Scientist: The target is a DUF5655 domain-containing protein.

Target sequence: MWTCDKCKRIFKRAKQPHSCRSVPIEDHFKNKKKAKKIFDYLAGRIEKKAGKVKIISLPCCIHLFGIYDFLAALPKRESLEVRIAANRIIDSSRLVQSVPLSGKNYKNCFEITSEKEIDDEFIGWLRESYFLKPGN

Starting minibinder sequence: NELKEYLKELEDEFFKDPEEYLEKVDANPDFIDNKKEEIKKKYPNLSEEEVEEIYDAAEDLIKELMADVMGTFEGDADFILQHQ

Here is the predicted structure of the unmutated complex.
């Protein structure tokens, strides 16, 4: 475990690349009203279907924490990019990209263009990710 | 065109030293916002709408690249400890 001397956040890996400061979450949605609607719906569905989250707004992106940092949201002009941690590549045509994070963990990237795309299938992946480390 | 040119230059600038780039953004809250004025100076004949289009794309690209370099899904042990 490694603690950043500047921001005092604790990371698993020494010298983990990160942002030390936060930004107001509303800064991410300037001129991105569609992404705001999708994000608010997403966060609400996670809290109803999985559990409470903490939100950390970084200069790059918005992070959601259950027990761990399981989701990143990147607002765009006409969509919300959602990145979901899992111990597998999520097998779906909806997957834009899956990037290895460690031996078993992957960052699974999706582009969400409407609230309708946050359907039961997507919620299933959100729940899988949210509960991945509940006592690992 | 100017959009493709500017985005390519941004990408090249980022990959010269991604960790240094992250530090610049972290240290200066206006770093990304200042790109709009940079675009105006570089392409003085563009309309406000054209400048805004390039700026929006540049902001999205910078944030995407920063998020790609951060390995936060495994590494935030502070949050894990706080919830145990």
């Amino acid at each position: 475990m490694w603690t950043c001397d500047k921001c005092k956040r604790i990371f698993k890996r020494a010298k983990q690349p990160h942002s030390c400061r936060s930004v107001p979450i509303e800064d991410h949605f300037k001129n991105k009203k569609k992404a705001k609607k999708i994000f608010d719906y997403l966060a609400g569905r996670i809290e109803k279907k999985a559990g409470k989250v903490k939100i950390i707004s970084l200069p790059c992106c918005i992070h959601l924490f259950g027990i761990y940092d399981f989701l990143a949201a990147l607002p765009k002009r006409e969509s919300l990019e959602v990145r979901i941690a899992a111990n597998r590549i999520i097998d779906s045509s909806r997957l834009v990209q899956s990037v290895p994070l460690s031996g078993k963990n992957y960052k699974n990237c999706f582009e969400i263009t409407s609230e309708k795309e946050i359907d039961d299938e997507f919620i299933g992946w959100l729940r899988e990710s949210y509960f991945l480390k509940p006592g690992n | 065109n100017e959009l493709k040119e500017y985005l390519k230059e941004l990408e090249d600038e980022f990959f010269k030293d991604p960790e240094e780039y992250l530090e610049k953004v972290d240290a200066n809250p206006d770093f990304i916002d200042n790109k709009k004025e940079e675009i105006k100076k570089k392409y003085p004949n563009l309309s406000e709408e054209e400048v805004e289009e390039i700026y929006d794309a540049a902001e999205d690209l910078i944030k995407e690249l920063m998020a790609d370099v951060m390995g936060t899904f495994e590494g935030d042990a502070d949050f894990i400890l706080q919830h145990q």

Colleague: Every structure and outcome here is a computational prediction, with no experimental measurement behind it.

Scientist: The first round makes E64L+F79Y in the binder. Glu64 forms a salt bridge with target Arg83, close to the like-charged Glu81, while Phe79 rests against target Lys54, Phe65, Ile67 and Tyr68. What happens?

Colleague: The design ranks worse, so the start remains the incumbent. Leu64 hardly reaches the target, and Tyr79 moves to target Ser102 and Asn105, hydrogen bonding with the latter. Either the lost salt bridge or the abandoned hydrophobic patch could be responsible.

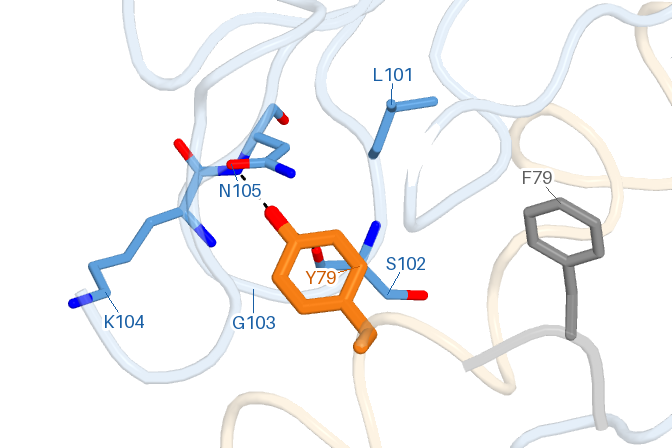
F79Y near target Ser102 and Asn105, with the old binder overlaid on the new pose, the old side chain gray, the new one orange and target residues blue. In every panel, a dashed line is a polar contact in that particular model; the text follows the consensus of the predictions, so the two can differ.

Scientist: What about T72S+D76E in the binder's loop? Thr72 touches target His63, and Asp76 pairs with target Arg9 while contacting Phe65.

Colleague: The ranking is essentially unchanged, and the incumbent stays. Both replacements merely graze the target, which suggests that the old contacts contribute little in this design.

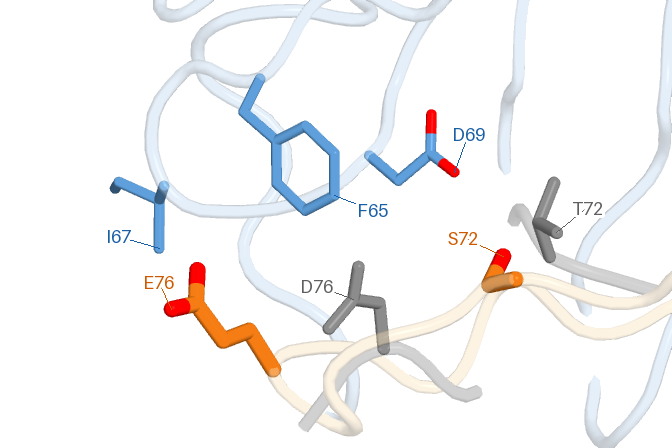
T72S+D76E, with target Phe65, Ile67 and Asp69.

Scientist: Next is E52V+E64W. Glu52 only brushes target Asn31, and Glu64 has its bridge to target Arg83.

Colleague: Predicted affinity falls. Val52 makes no lasting contact, and Trp64 leans on target Leu74. Hydrophobic contact may be a poor substitute for a charge pair here, though neither change is tested alone.

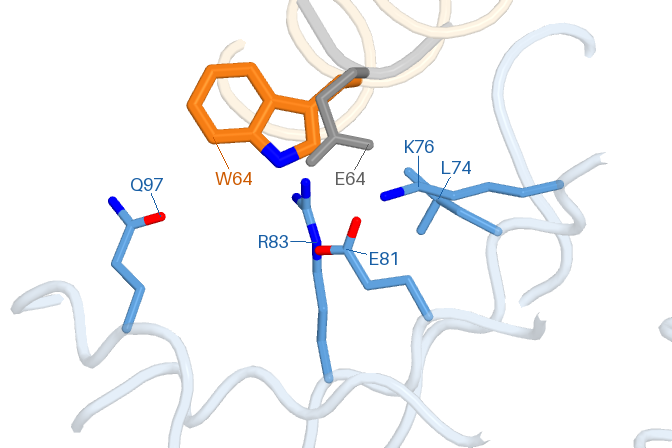
E64W among target Leu74, Lys76, Glu81 and Arg83.

Scientist: And E19N+D78E? Glu19 skims target Pro17, while Asp78 lies against target Arg9 and shares a backbone hydrogen bond with Ile10.

Colleague: It ranks about level with the incumbent and is not kept. Asn19 settles against target Pro17, Glu78 disengages, and binder Glu64 gains a bridge to target Lys76. These effects may cancel.

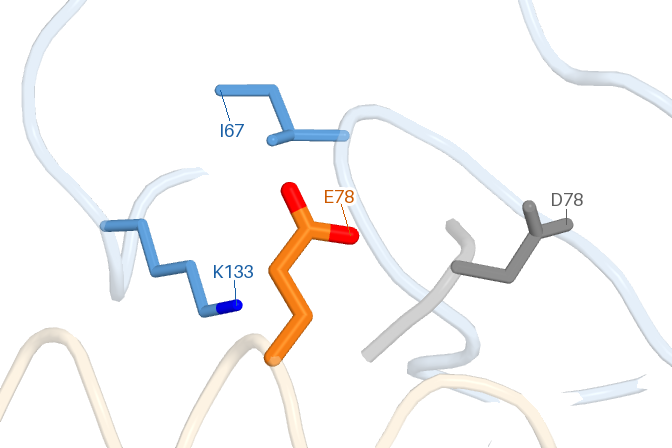
D78E, with target Ile67 and Lys133.

Scientist: How does M70E+A77Q fare? Met70 sits against target His18 and Cys60. Ala77 touches target Phe11 and bonds to Ile10, backbone to backbone.

Colleague: That is a predicted gain, and both changes enter the new incumbent. Glu70 keeps the methionine's contacts, reaches target Leu58, pairs with Arg9 and hydrogen bonds to the side chain and backbone of Ser19. Gln77 only grazes target Lys12, while binder Glu64 adds a bridge to target Lys76. Glutamate plausibly fits because its carbon stem packs while its charged tip finds polar partners, but the gain belongs to the pair.

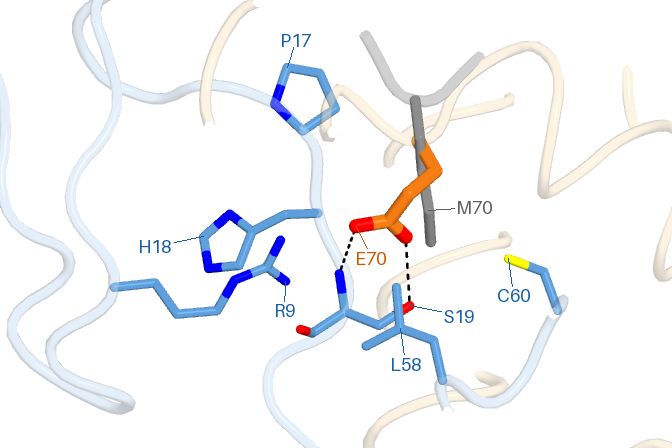
M70E beside target Arg9, His18, Ser19, Leu58 and Cys60.

Scientist: On that design comes V25R+E64N. Val25 bonds through its backbone to target Arg21, and Glu64 now bridges target Lys76 and Arg83.

Colleague: Predicted affinity falls sharply. Asn64 hydrogen bonds to target Glu81 but loses both bridges, and Arg25 has only glancing contact with target Arg21 and Pro59. Removing an acid from a basic patch and placing one arginine near another could both hurt.

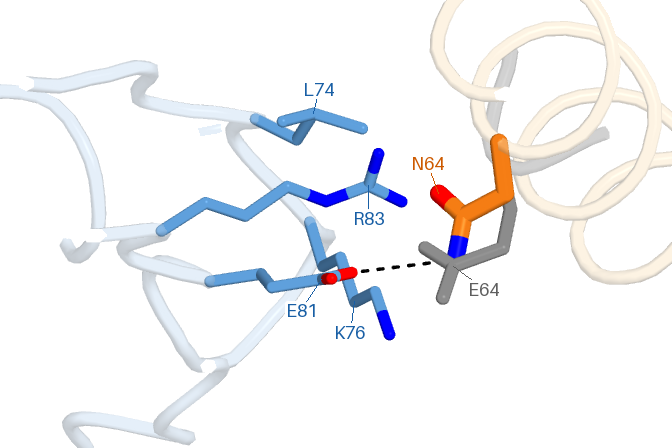
E64N, with target Leu74, Lys76, Glu81 and Arg83.

Scientist: What of L22S+G75Y? Leu22 lies against target Pro17, and Gly75 has no stable partner.

Colleague: It ranks worse. Ser22 loses contact, Tyr75 reaches target Met1 and Pro134, and the binder shifts, taking its Met66 off target Pro59 and Cys60. The new aromatic contacts apparently fail to repay the lost packing.

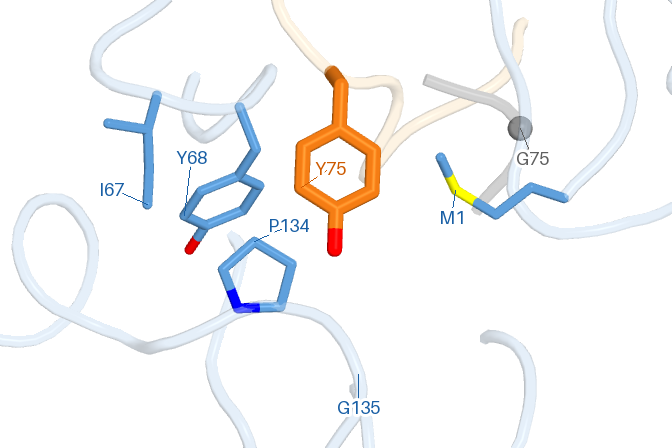
G75Y, with target Met1, Ile67, Tyr68 and Pro134.

Scientist: Then G71V+T72Y. Gly71 shares a backbone hydrogen bond with target Pro17, and Thr72 now bonds to target His63 and Asp69.

Colleague: The result is a predicted loss. The pose moves, Val71 touches target Gln16 and bonds through its backbone to Arg9, and Tyr72 meets target Asp69 without the threonine's hydrogen bonds. This stretch of loop may have little room for added bulk.

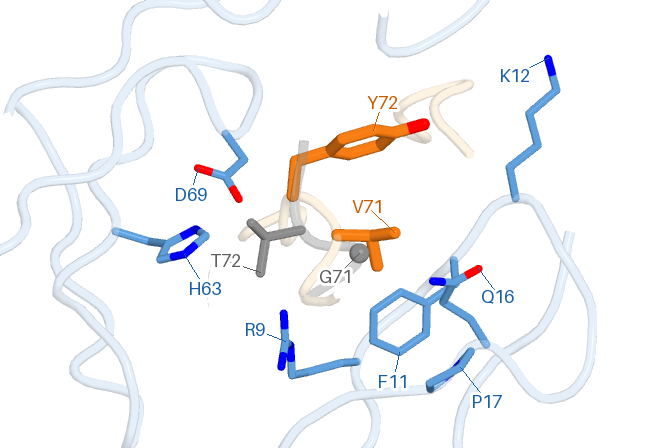
G71V+T72Y, with target Arg9, Gln16, His63 and Asp69.

Scientist: What does D60R+F73P do? Asp60 pairs with target Lys32. Phe73 nestles among target residues including Phe70, Leu71, Ala72, Ala85 and Leu101.

Colleague: Predicted affinity falls. In a shifted pose, Arg60 lies against target Lys76, and Pro73 scarcely meets target Asp69. Emptying a largely hydrophobic pocket is a likely cost, although the charge reversal may contribute.

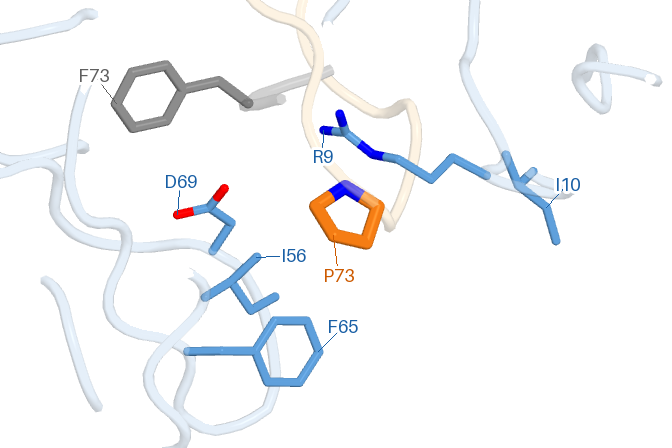
F73P, with target Arg9, Ile10, Phe65 and Asp69.

Scientist: And A67M+G75E? Ala67 contacts target Cys60 and Leu74, while Gly75 is still free.

Colleague: There is no clear difference, so the incumbent stands. Met67 extends to target Cys61, Ala72 and Arg83, and Glu75 meets target Ser102. However, the binder moves and loses the bridges from its Asp60 to target Lys32 and its Glu64 to target Arg83, perhaps offsetting the extra packing.

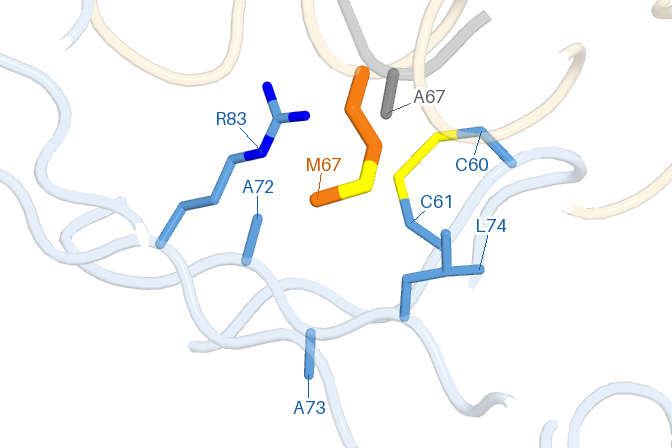
A67M among target Cys60, Cys61, Ala72, Leu74 and Arg83.

Scientist: Next is D60N+E74G. Asp60 has its bridge to target Lys32. Glu74 pairs with target Arg13, touches Leu101 and hydrogen bonds to Ser102.

Colleague: Predicted affinity rises, making this the incumbent. Both of those bridges go, but Asn60 rests against target Lys76, and the Gly74 backbone bonds to target Asn105 and the backbone of Asp69. Binder Phe73 also gains a backbone bond to target Asp69, and binder Glu52 a bridge to target Arg77. Glycine allows backbone angles that other residues resist, so it may let the loop seat more closely, though its effect is not isolated.

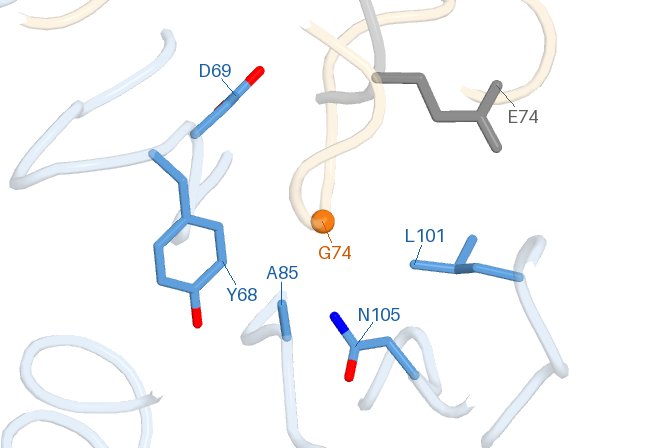
E74G, with target Tyr68, Asp69, Leu101 and Asn105.

Scientist: From there, what about D68W+G74I? Asp68 bridges target Arg83 and Lys107, and Gly74 makes those backbone bonds.

Colleague: It brings a large predicted loss. Trp68 finds no steady partner, and Ile74 only brushes target Leu101. Both positions lose their polar interactions, and either could account for much of the drop.

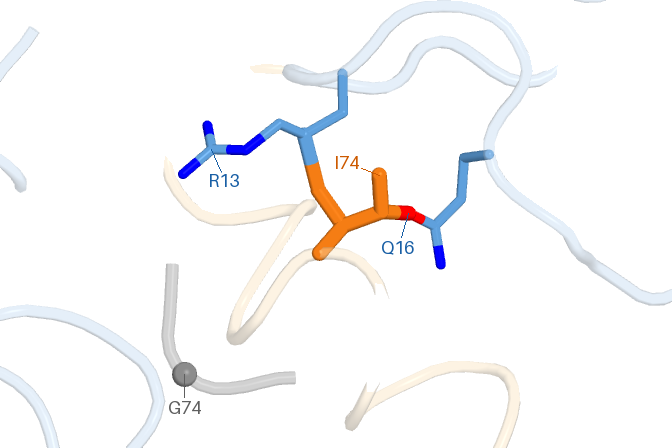
G74I, with target Arg13 and Gln16.

Scientist: How about N60H+Q77V? Asn60 contacts target Lys76, while Gln77 lightly touches target Ile10, Lys12 and Phe65.

Colleague: That ranks worse. His60 adds contact with target Leu74 and a hydrogen bond to Glu81, Val77 comes free, and binder Glu64 loses its bridge to target Lys76. That bridge may be worth more than the histidine's additions.

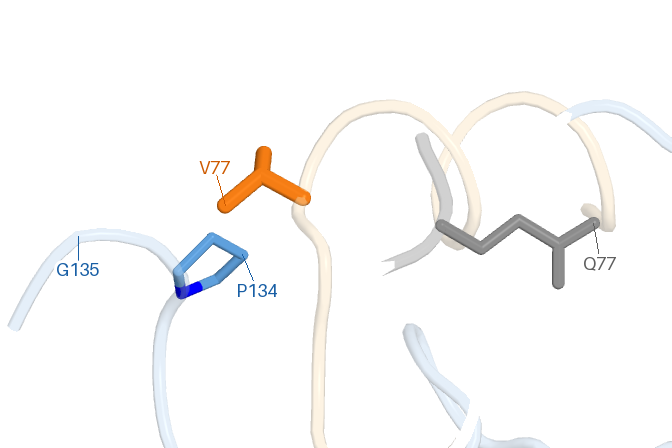
Q77V, with target Pro134 and Gly135.

Scientist: And P29W+L81M? Pro29 sits against target Arg21, and Leu81 just reaches target Ile10.

Colleague: This is a predicted loss. Trp29 spreads over target Arg21, Val23 and Pro24, while Met81 grazes target Met1. The contacts do not explain the outcome.

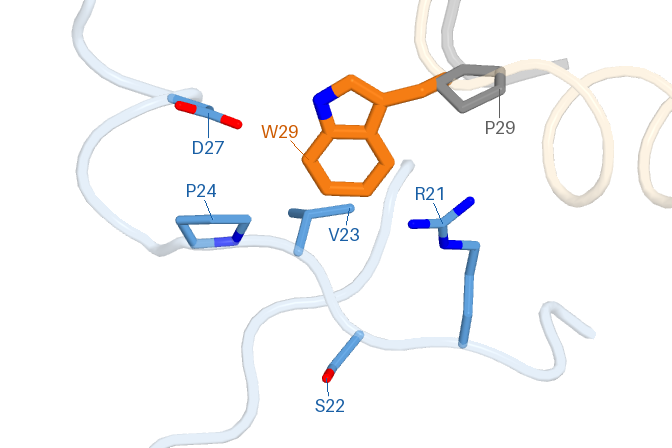
P29W beside target Arg21, Val23 and Pro24.

Scientist: What happens with V25K+P29D? Both old residues meet target Arg21, Val25 through a backbone hydrogen bond and Pro29 by packing.

Colleague: The design ranks far worse. Asp29 forms a salt bridge with target Arg21, but Lys25 loses the backbone bond, and binder Met66 leaves target Pro59. Both rounds with a positive residue at binder position 25 fare very poorly, and both replacing Pro29 lose ground, so charge and loop shape may each matter.

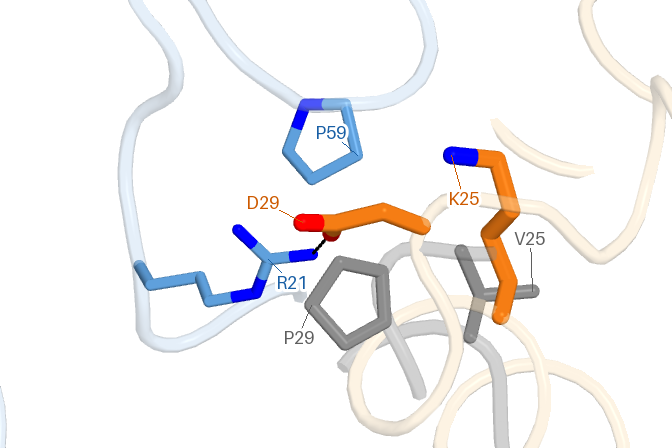
V25K+P29D, with target Arg21 and Pro59.

Scientist: Then E59F+Q82Y. Glu59 pairs with target Lys32, and Gln82 has no lasting contact.

Colleague: Predicted affinity falls steeply. Phe59 hardly meets target Lys32, and Tyr82 remains unengaged. The lost bridge is the likelier cause, especially as binder position 60 no longer pairs with that lysine, but Tyr82 cannot be ruled out.

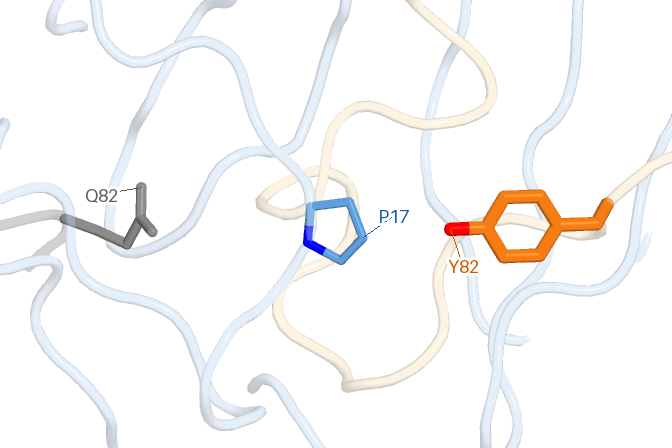
Q82Y, with target Pro17.

Scientist: What about D56E+N60R? Asp56 bridges target Arg77, and Asn60 lies against target Lys76.

Colleague: The predicted loss is large. Glu56 preserves the bridge, while Arg60 puts a positive charge against target Lys76. Repulsion is a reasonable inference, consistent with the earlier D60R round, although the longer Glu56 could also carry a cost.

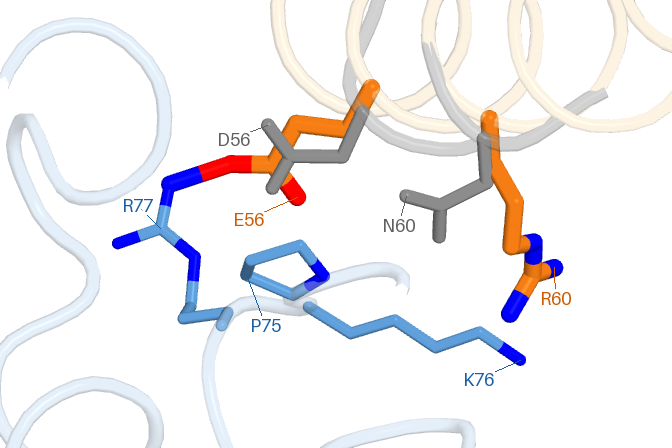
D56E+N60R, with target Pro75, Lys76 and Arg77.

Scientist: Which design is best overall?

Colleague: The incumbent carrying D60N+M70E+E74G+A77Q. It ranks far better than the start, and its interface is predicted with confidence.

Final sequence: NELKEYLKELEDEFFKDPEEYLEKVDANPDFIDNKKEEIKKKYPNLSEEEVEEIYDAAENLIKELMADVEGTFGGDQDFILQHQ

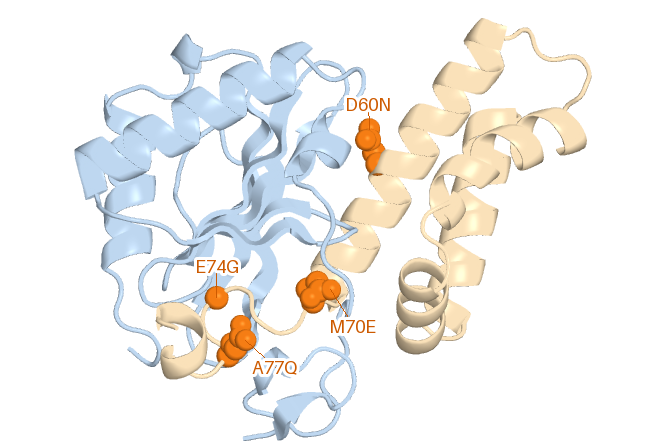
The whole final complex, with the target pale blue, the binder pale orange and side chains that differ from the start as orange spheres.

Scientist: So what does this target want from a binder?

Colleague: Because the changes come in pairs, preferences at single positions are inferences. The predictions favor an acidic helix facing the target's basic residues: binder Glu52 and Asp56 meet target Arg77, Glu59 meets target Lys32, Glu64 meets target Lys76, and Asp68 meets target Arg83 and Lys107. Neutral asparagine suits binder position 60.

In the binder's following loop, they favor Glu70 for target Arg9 and Ser19, small residues at 71 and 72, Phe73 in the hydrophobic pocket, and Gly74 for backbone bonds to target Asp69 and Asn105. Binder Leu22, Val25, Asp26 and Pro29 line the target from Pro17 to Arg21, while binder Met66 covers target Pro59 and Cys60.

They disfavor positive residues at binder positions 25 and 60, removing the acids at 59, 64 or 68, crowding the loop, and replacing Phe73 with proline. Larger side chains often add contacts here, but bring no predicted gain when existing salt bridges or packing are lost along the way.